Q: What surface does this nanobody cover on its target, a PemK/MazF family toxin from Faecalibacterium prausnitzii?

The target sequence: MNGCFHRGEIYHILPEDNETGSEQYSGRPAIIVSNEANNKFAPTLEVVYLTTKPKKALPTHVSIEAARFRSIALCEQVHTVAKTRVGDYIDKLSKYEVEDVDAAIVISLGLENALAAARK

The starting nanobody: QVQLAESGGGLVQAGGSLRLSCAASGRTSSIDTMGWFRQAPGKERDFVAGIFVSVGYTYYADSVKGRFTITRDNYKNTLYLQMDSLKPEDTAVYYCKGLHLNPSGTYLERVWGQGTLVTVSS

Folding the sequences together gives this model.
Amino acid sequence: MNGCFHRGEIYHILPEDNETGSEQYSGRPAIIVSNEANNKFAPTLEVVYLTTKPKKALPTHVSIEAARFRSIALCEQVHTVAKTRVGDYIDKLSKYEVEDVDAAIVISLGLENALAAARK
Amino acid sequence: QVQLAESGGGLVQAGGSLRLSCAASGRTSSIDTMGWFRQAPGKERDFVAGIFVSVGYTYYADSVKGRFTITRDNYKNTLYLQMDSLKPEDTAVYYCKGLHLNPSGTYLERVWGQGTLVTVSS
């Protein structure tokens, strides 16, 4: 396949066969957040899903303009997905949207104090 | 509502220094991160430096590491960018950015300042 996936790219992620059977859905939009070495060499990606209607309001949700619709990135819910589930390319985040998503993931995982302790 | 206002841009010769300021006002306690971006003509806004406000952790783009220093005065709610050893490639409009919790507390919103021009002549 076209084997290069990059952080900040948005793809449809197709359901697994055993989850939905033989349904013909386009999948759910998600942002790739795994590092570049993983994206190149591993059989899986780490992704954050986008939604237009989050079920709960959370302080780790980030507004995204890059997708066709105004969307919310669910940064508290990092998922591992097989590359075989990656569907169509949608768009990619601007550099400042990548920075926003990165910050929200750090906040969601409670990593601020660990980063400060590592002294930069 | 959070508002950001930059100042301190100007014309400087290569090798020189400038200090940018970004004053935050409004609901400043809702700010989780602040940072600086820059935009050269025809390019998208590129990351320069950022800070996690609550813990003071700072981080930098590789291109400015060792030359630029980001600091924040928590009492004045003002972000600074000390730019040393400036190069012509640093010429850009510099923007202050904040990521803050929206008024209803439901998601993080991005806010920008108006920008301040830095020109580095050779």
């Amino acid at each position: 396949m076209n084997g290069c996936f990059h952080r900040g790219e948005i793809y449809h992620i197709l359901p697994e066969d055993n989850e939905t059977g033989s349904e013909q859905y386009s999948g759910r939009p998600a942002i790739i957040v795994s590092n570049e070495a993983n994206n190149k060499f591993a059989p899986t990606l780490e992704v954050v899903y986008l939604t237009t209607k989050p079920k709960k309001a959370l302080p780790t949700h980030v507004s995204i303009e890059a997708a066709r619709f105004r969307s919310i990135a669910l940064c508290e819910q990092v998922h591992t997905v097989a590359k075989t589930r990656v569907g169509d390319y949608i768009d990619k985040l601007s550099k400042y949207e990548v920075e926003d998503v990165d910050a929200a993931i750090v906040i969601s995982l409670g990593l601020e104090n660990a980063l400060a302790a590592a002294r930069k | 509502q959070v508002q950001l206002a930059e100042s301190g841009g100007g014309l400087v010769q290569a090798g020189g220094s400038l200090r940018l300021s970004c004053a935050a006002s409004g609901r400043t306690s809702s700010i989780d991160t602040m940072g600086w971006f820059r935009q050269a003509p025809g390019k998208e806004r590129d990351f320069v430096a950022g800070i996690f406000v609550s813990v003071g952790y700072t981080y930098y783009a590789d291109s400015v590491k060792g030359r630029f220093t980001i600091t924040r005065d928590n009492y004045k709610n003002t972000l600074y960018l000390q730019m040393d050893s400036l190069k012509p490639e640093d010429t850009a409009v510099y923007y202050c950015k904040g990521l803050h919790l929206n008024p209803s507390g439901t998601y993080l919103e991005r806010v920008w300042g108006q920008g301040t021009l830095v020109t580095v002549s050779s």

A: It covers a helical face, rich in acidic and small hydrophobic residues, and a neighbouring loop and strand. All structures and binding effects here come from evaluating computer models, not from measurement. Numbering is sequential along each chain, rather than by an antibody scheme.

Q: The first candidate combines T33V and L99I. Binder Thr33 grazes target Ala103, and binder Leu99 rests on target Asp100. What happens?

A: Predicted binding is weaker, so the start remains the working design. Val33 brushes target Glu99 and Ala103, and Ile99 keeps its predecessor's contact, but binder Leu108 loses target Val62. Either branched replacement might disturb nearby packing.

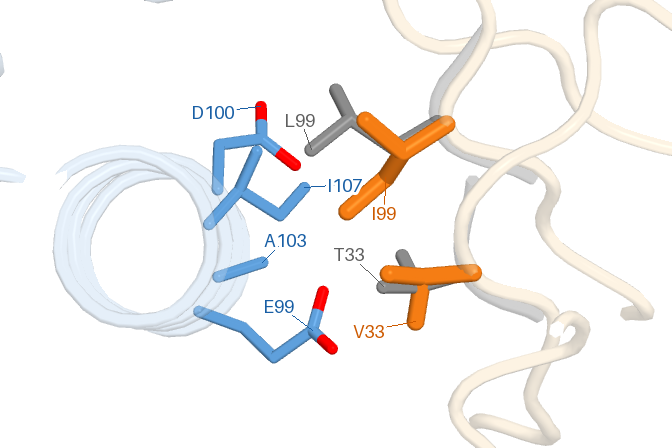
T33V and L99I near target Glu99, Asp100 and Ala103, with old side chains gray, new ones orange and target residues blue. In every panel, a dashed line is a polar contact in that particular model; the text goes by what most predictions agree on, which may be fewer bonds.

Q: What about K97V? This CDR3 lysine forms salt bridges with target Glu99 and Asp100.

A: Predicted affinity falls sharply, and no reliable pose emerges. A short, neutral valine probably leaves both acids without their partner.

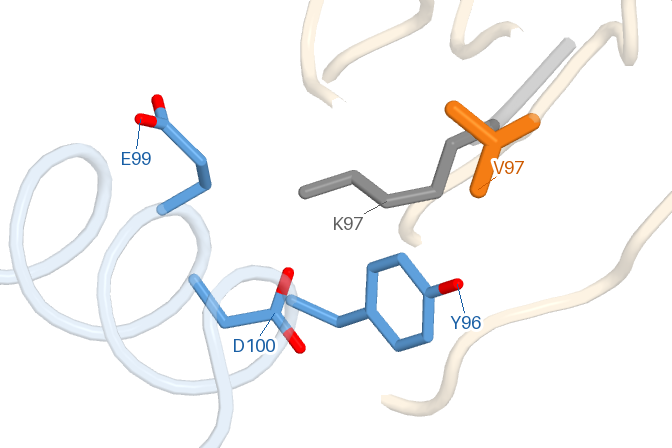
K97V beside target Tyr96, Glu99 and Asp100.

Q: And G105P, where the CDR3 glycine only skims target Pro59?

A: This is a predicted gain and becomes the working design. Pro105 just reaches target Ala57, while binder Thr106 gains packing on target Leu58 and Pro59, and binder Leu108 on that same proline. Restricting the backbone may hold CDR3 in a shape that fits.

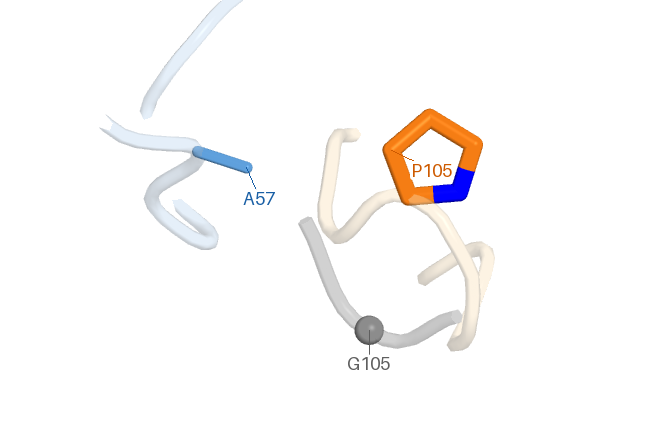
G105P near target Ala57, with the old binder laid onto the new pose.

Q: Next come I31L and S54Q. Binder Ile31 has no lasting contact, and binder Ser54 grazes target Glu112.

A: Predicted binding is essentially unchanged, and neither is kept. Leu31 and Gln54 engage the target as little as their predecessors, which probably explains it.

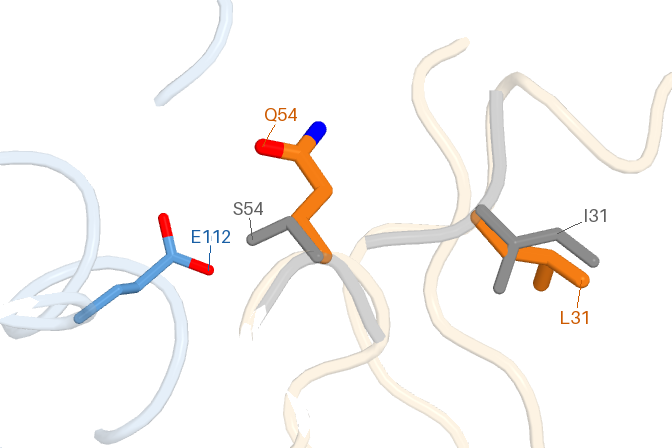
I31L and S54Q, with target Glu112.

Q: In CDR2, Val55 sits against target Glu112 and Ala116. How does V55K fare?

A: It is a much poorer predicted binder, with no dependable pose. Despite the acid nearby, lysine may be too long for this spot.

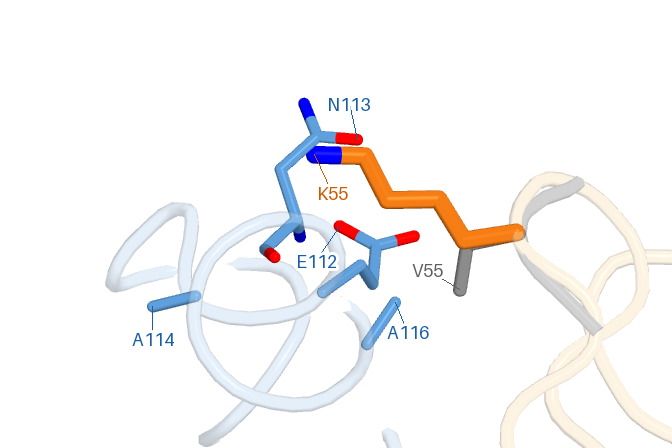
V55K laid onto the earlier design's pose, near target Glu112, Asn113 and Ala116.

Q: Consider T58Q with K97N. Binder Thr58 now hydrogen-bonds to target Arg119, and binder Lys97 pairs with target Glu99 and Asp100.

A: The predicted loss is large, and the complex cannot be placed with confidence. Removing the lysine's charge could suffice, as with K97V, so the glutamine's effect is unknown.

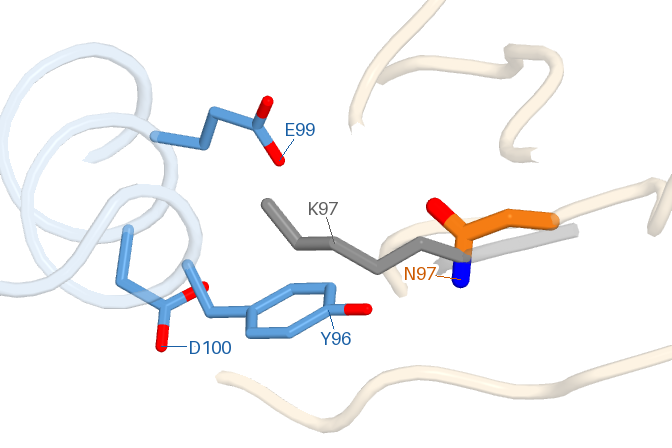
K97N beside target Tyr96, Glu99 and Asp100.

Q: What of T58V with Y59M? Binder Thr58 hydrogen-bonds to target Arg119, and binder Tyr59 to target Glu99.

A: Predicted binding is far weaker. Val58 hardly reaches the arginine, and Met59 makes no consistent contact. Both mutations remove a hydroxyl, so the lost hydrogen bonds probably matter, though their shares cannot be separated.

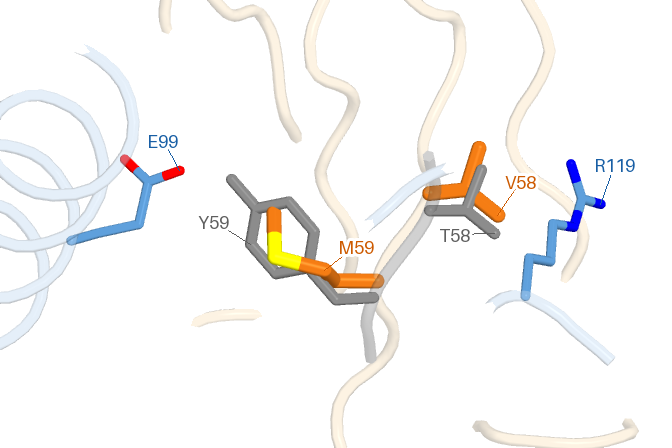
T58V and Y59M with target Glu99 and Arg119.

Q: V55L again replaces the binder valine lying on target Glu112 and Ala116. What follows?

A: Predicted affinity falls steeply. Leu55 lies against target Glu112 and Asn113 but leaves Ala116, and a salt bridge gained between binder Arg110 and target Glu65 does not compensate. Together with V55K, this suggests little room for longer side chains.

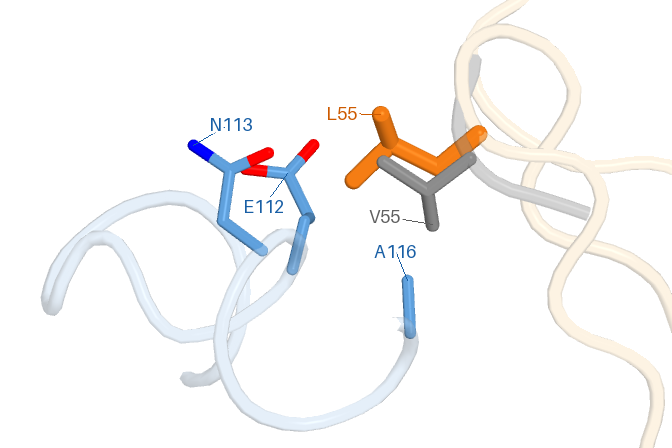
V55L against target Glu112, Asn113 and Ala116.

Q: Now S54Q comes with Y107L. Binder Ser54 skims target Glu112, and binder Tyr107 leans on target His61.

A: Predicted binding is stronger, and both enter the working design. Gln54 still only grazes the glutamate, Leu107 keeps the histidine contact, and binder Arg110 forms a salt bridge with target Glu65. Since S54Q appeared in a neutral pair earlier, leucine is the likelier contributor, perhaps fitting the strand more easily, but it is not isolated.

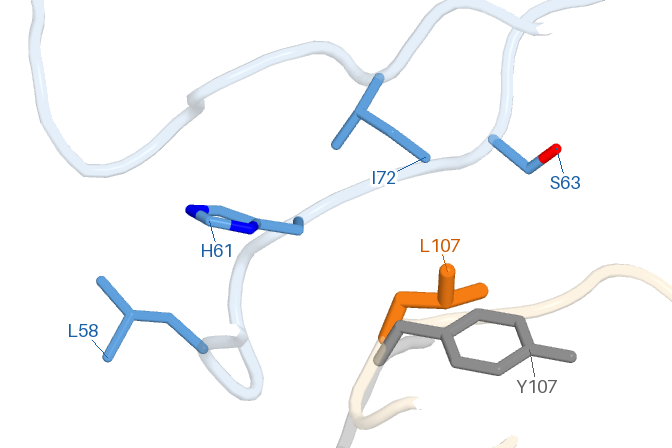
Y107L among target Leu58, His61, Ser63 and Ile72.

Q: How about L108V with R110Y? Binder Leu108 makes a backbone hydrogen bond with target His61 and nestles against Val62 and Ala104. Binder Arg110 pairs with target Glu65 and Asp100 and lies on Tyr96.

A: A large predicted loss results, without a credible pose. Valine may underfill the hydrophobic site, and tyrosine cannot form salt bridges. Either could be responsible.

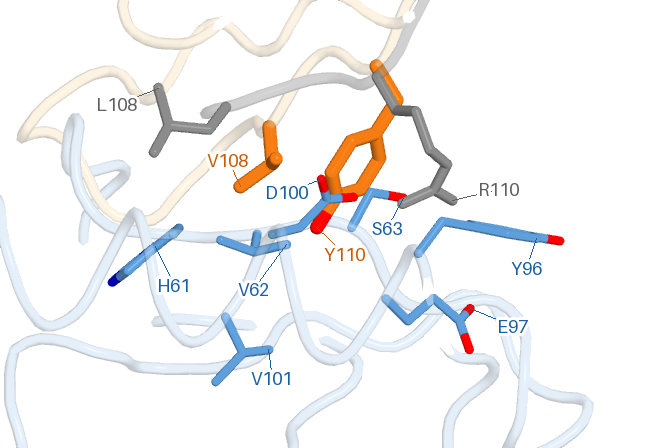
L108V and R110Y laid onto the earlier design's pose, near target His61, Val62, Tyr96 and Asp100.

Q: Take D32K with V55G. Binder Asp32 touches target Ile107, and binder Val55 currently contacts target Glu112, Asn113 and Ala116.

A: Predicted affinity rises, and both are carried forward. Lys32 keeps the isoleucine contact, while Gly55 only brushes target Asn113 and Ala116. Binder Gln54 now settles on target Glu112, and binder Lys97 on target Tyr96. Glycine may relieve crowding and lysine may suit the acidic surface, but neither can be credited alone.

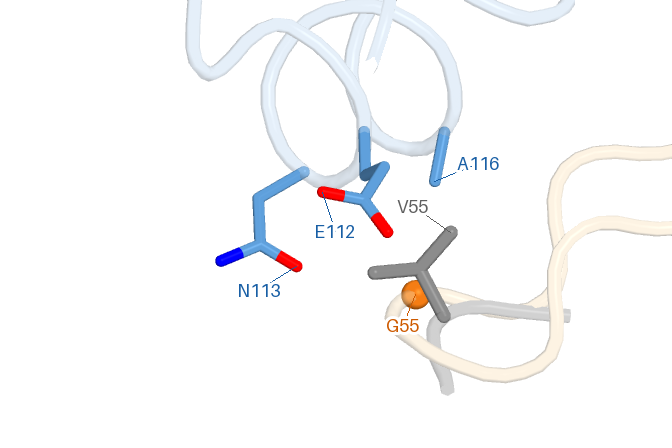
V55G near target Glu112, Asn113 and Ala116.

Q: What do L101I and R110V do? Binder Leu101 rests on target Pro59, and binder Arg110 bridges target Glu65 and Asp100 beside Tyr96.

A: They make a far poorer predicted binder, whose placement is uncertain. As with R110Y, losing the positive charge is a plausible cause, although the isoleucine may contribute.

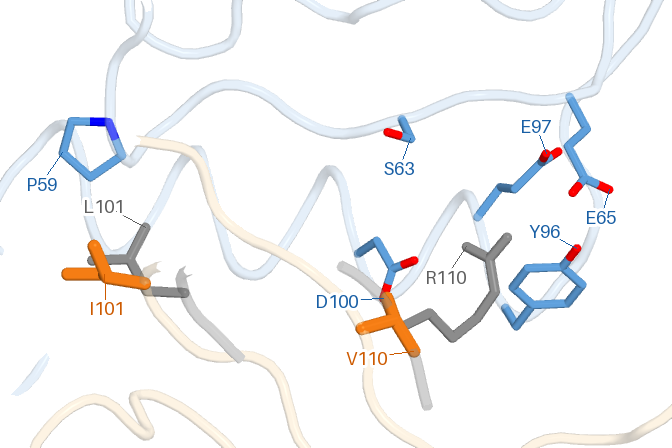
L101I and R110V with target Pro59, Glu65, Tyr96 and Asp100.

Q: And L108K alone, replacing the binder leucine that sits on target Val62 and Ala104 and bonds to the His61 backbone?

A: Predicted binding is much weaker. Lys108 finds no stable contact, the pose shifts, and binder Tyr59 loses target Glu99. This hydrophobic site probably cannot accommodate a charge.

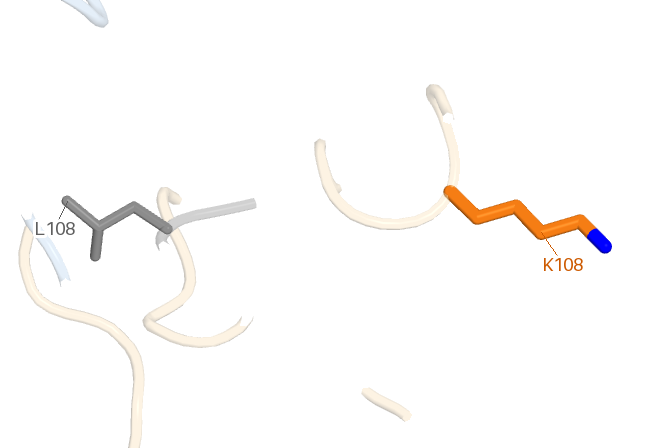
L108K with the old binder laid onto the new pose and no target residue close enough to draw.

Q: Suppose L99F joins L108F. Binder Leu99 contacts target Asp100, and binder Leu108 contacts target His61, Val62 and Ala104.

A: Predicted affinity falls, despite broader contact. Phe99 adds target Ala103 and Ala104. Phe108 keeps the backbone bond and reaches target Pro59, Thr60 and Ile107, but leaves Val62. Binder Lys97 and Arg110 each lose some packing, so the rings may be displacing their neighbours.

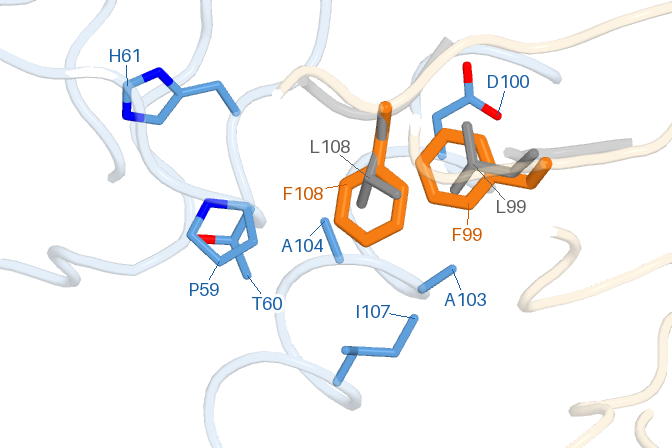
L99F and L108F among target Pro59, His61, Asp100, Ala104 and Ile107.

Q: What about L99I with L107F, where the binder leucines touch target Asp100 and His61, respectively?

A: Predicted binding is far weaker. Both contacts persist and new backbone hydrogen bonds appear elsewhere, but binder Arg110 loses target Glu65. L99I has already featured in a loss, and leucine may suit position 107 better than a ring, but the contacts do not explain so large a drop.

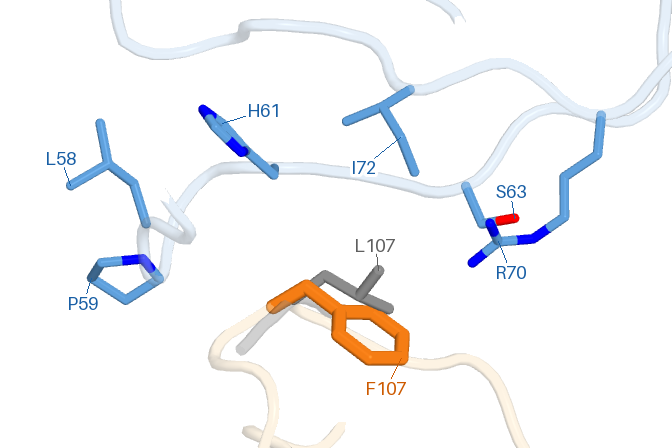
L107F among target Leu58, His61, Ser63 and Ile72.

Q: Which design is best overall?

A: The one carrying D32K, S54Q, V55G, G105P and Y107L. Its predicted binding is far stronger than the start's, and its interface is modelled with confidence.

Its sequence: QVQLAESGGGLVQAGGSLRLSCAASGRTSSIKTMGWFRQAPGKERDFVAGIFVQGGYTYYADSVKGRFTITRDNYKNTLYLQMDSLKPEDTAVYYCKGLHLNPSPTLLERVWGQGTLVTVSS

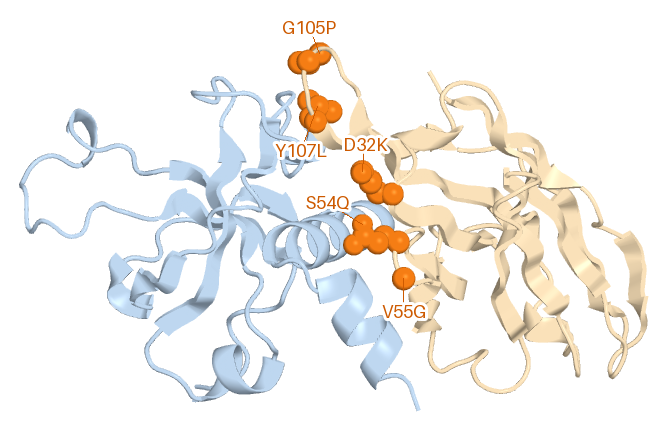
The final complex, with the target pale blue, the binder pale orange and side chains that differ from the start as orange spheres.

Q: What does this target want from a binder?

A: The predictions favor positive charges at binder positions 97 and 110, facing target Glu99, Asp100 and Glu65, and leucine at 108 against target Val62 and Ala104. Proline at binder position 105 helps, apparently by shaping CDR3. Evidence from paired mutations supports binder leucines at 99 and 107, hydroxyls at 58 and 59 for target Arg119 and Glu99, and a small residue at 55. Binder Phe37, Phe47, Phe52 and Trp112 cover the helical face, though they remain unvaried.

The models argue against neutralizing binder Lys97 or Arg110, charging position 108, lengthening the side chain at 55, or adding aromatic bulk merely to touch more of the target.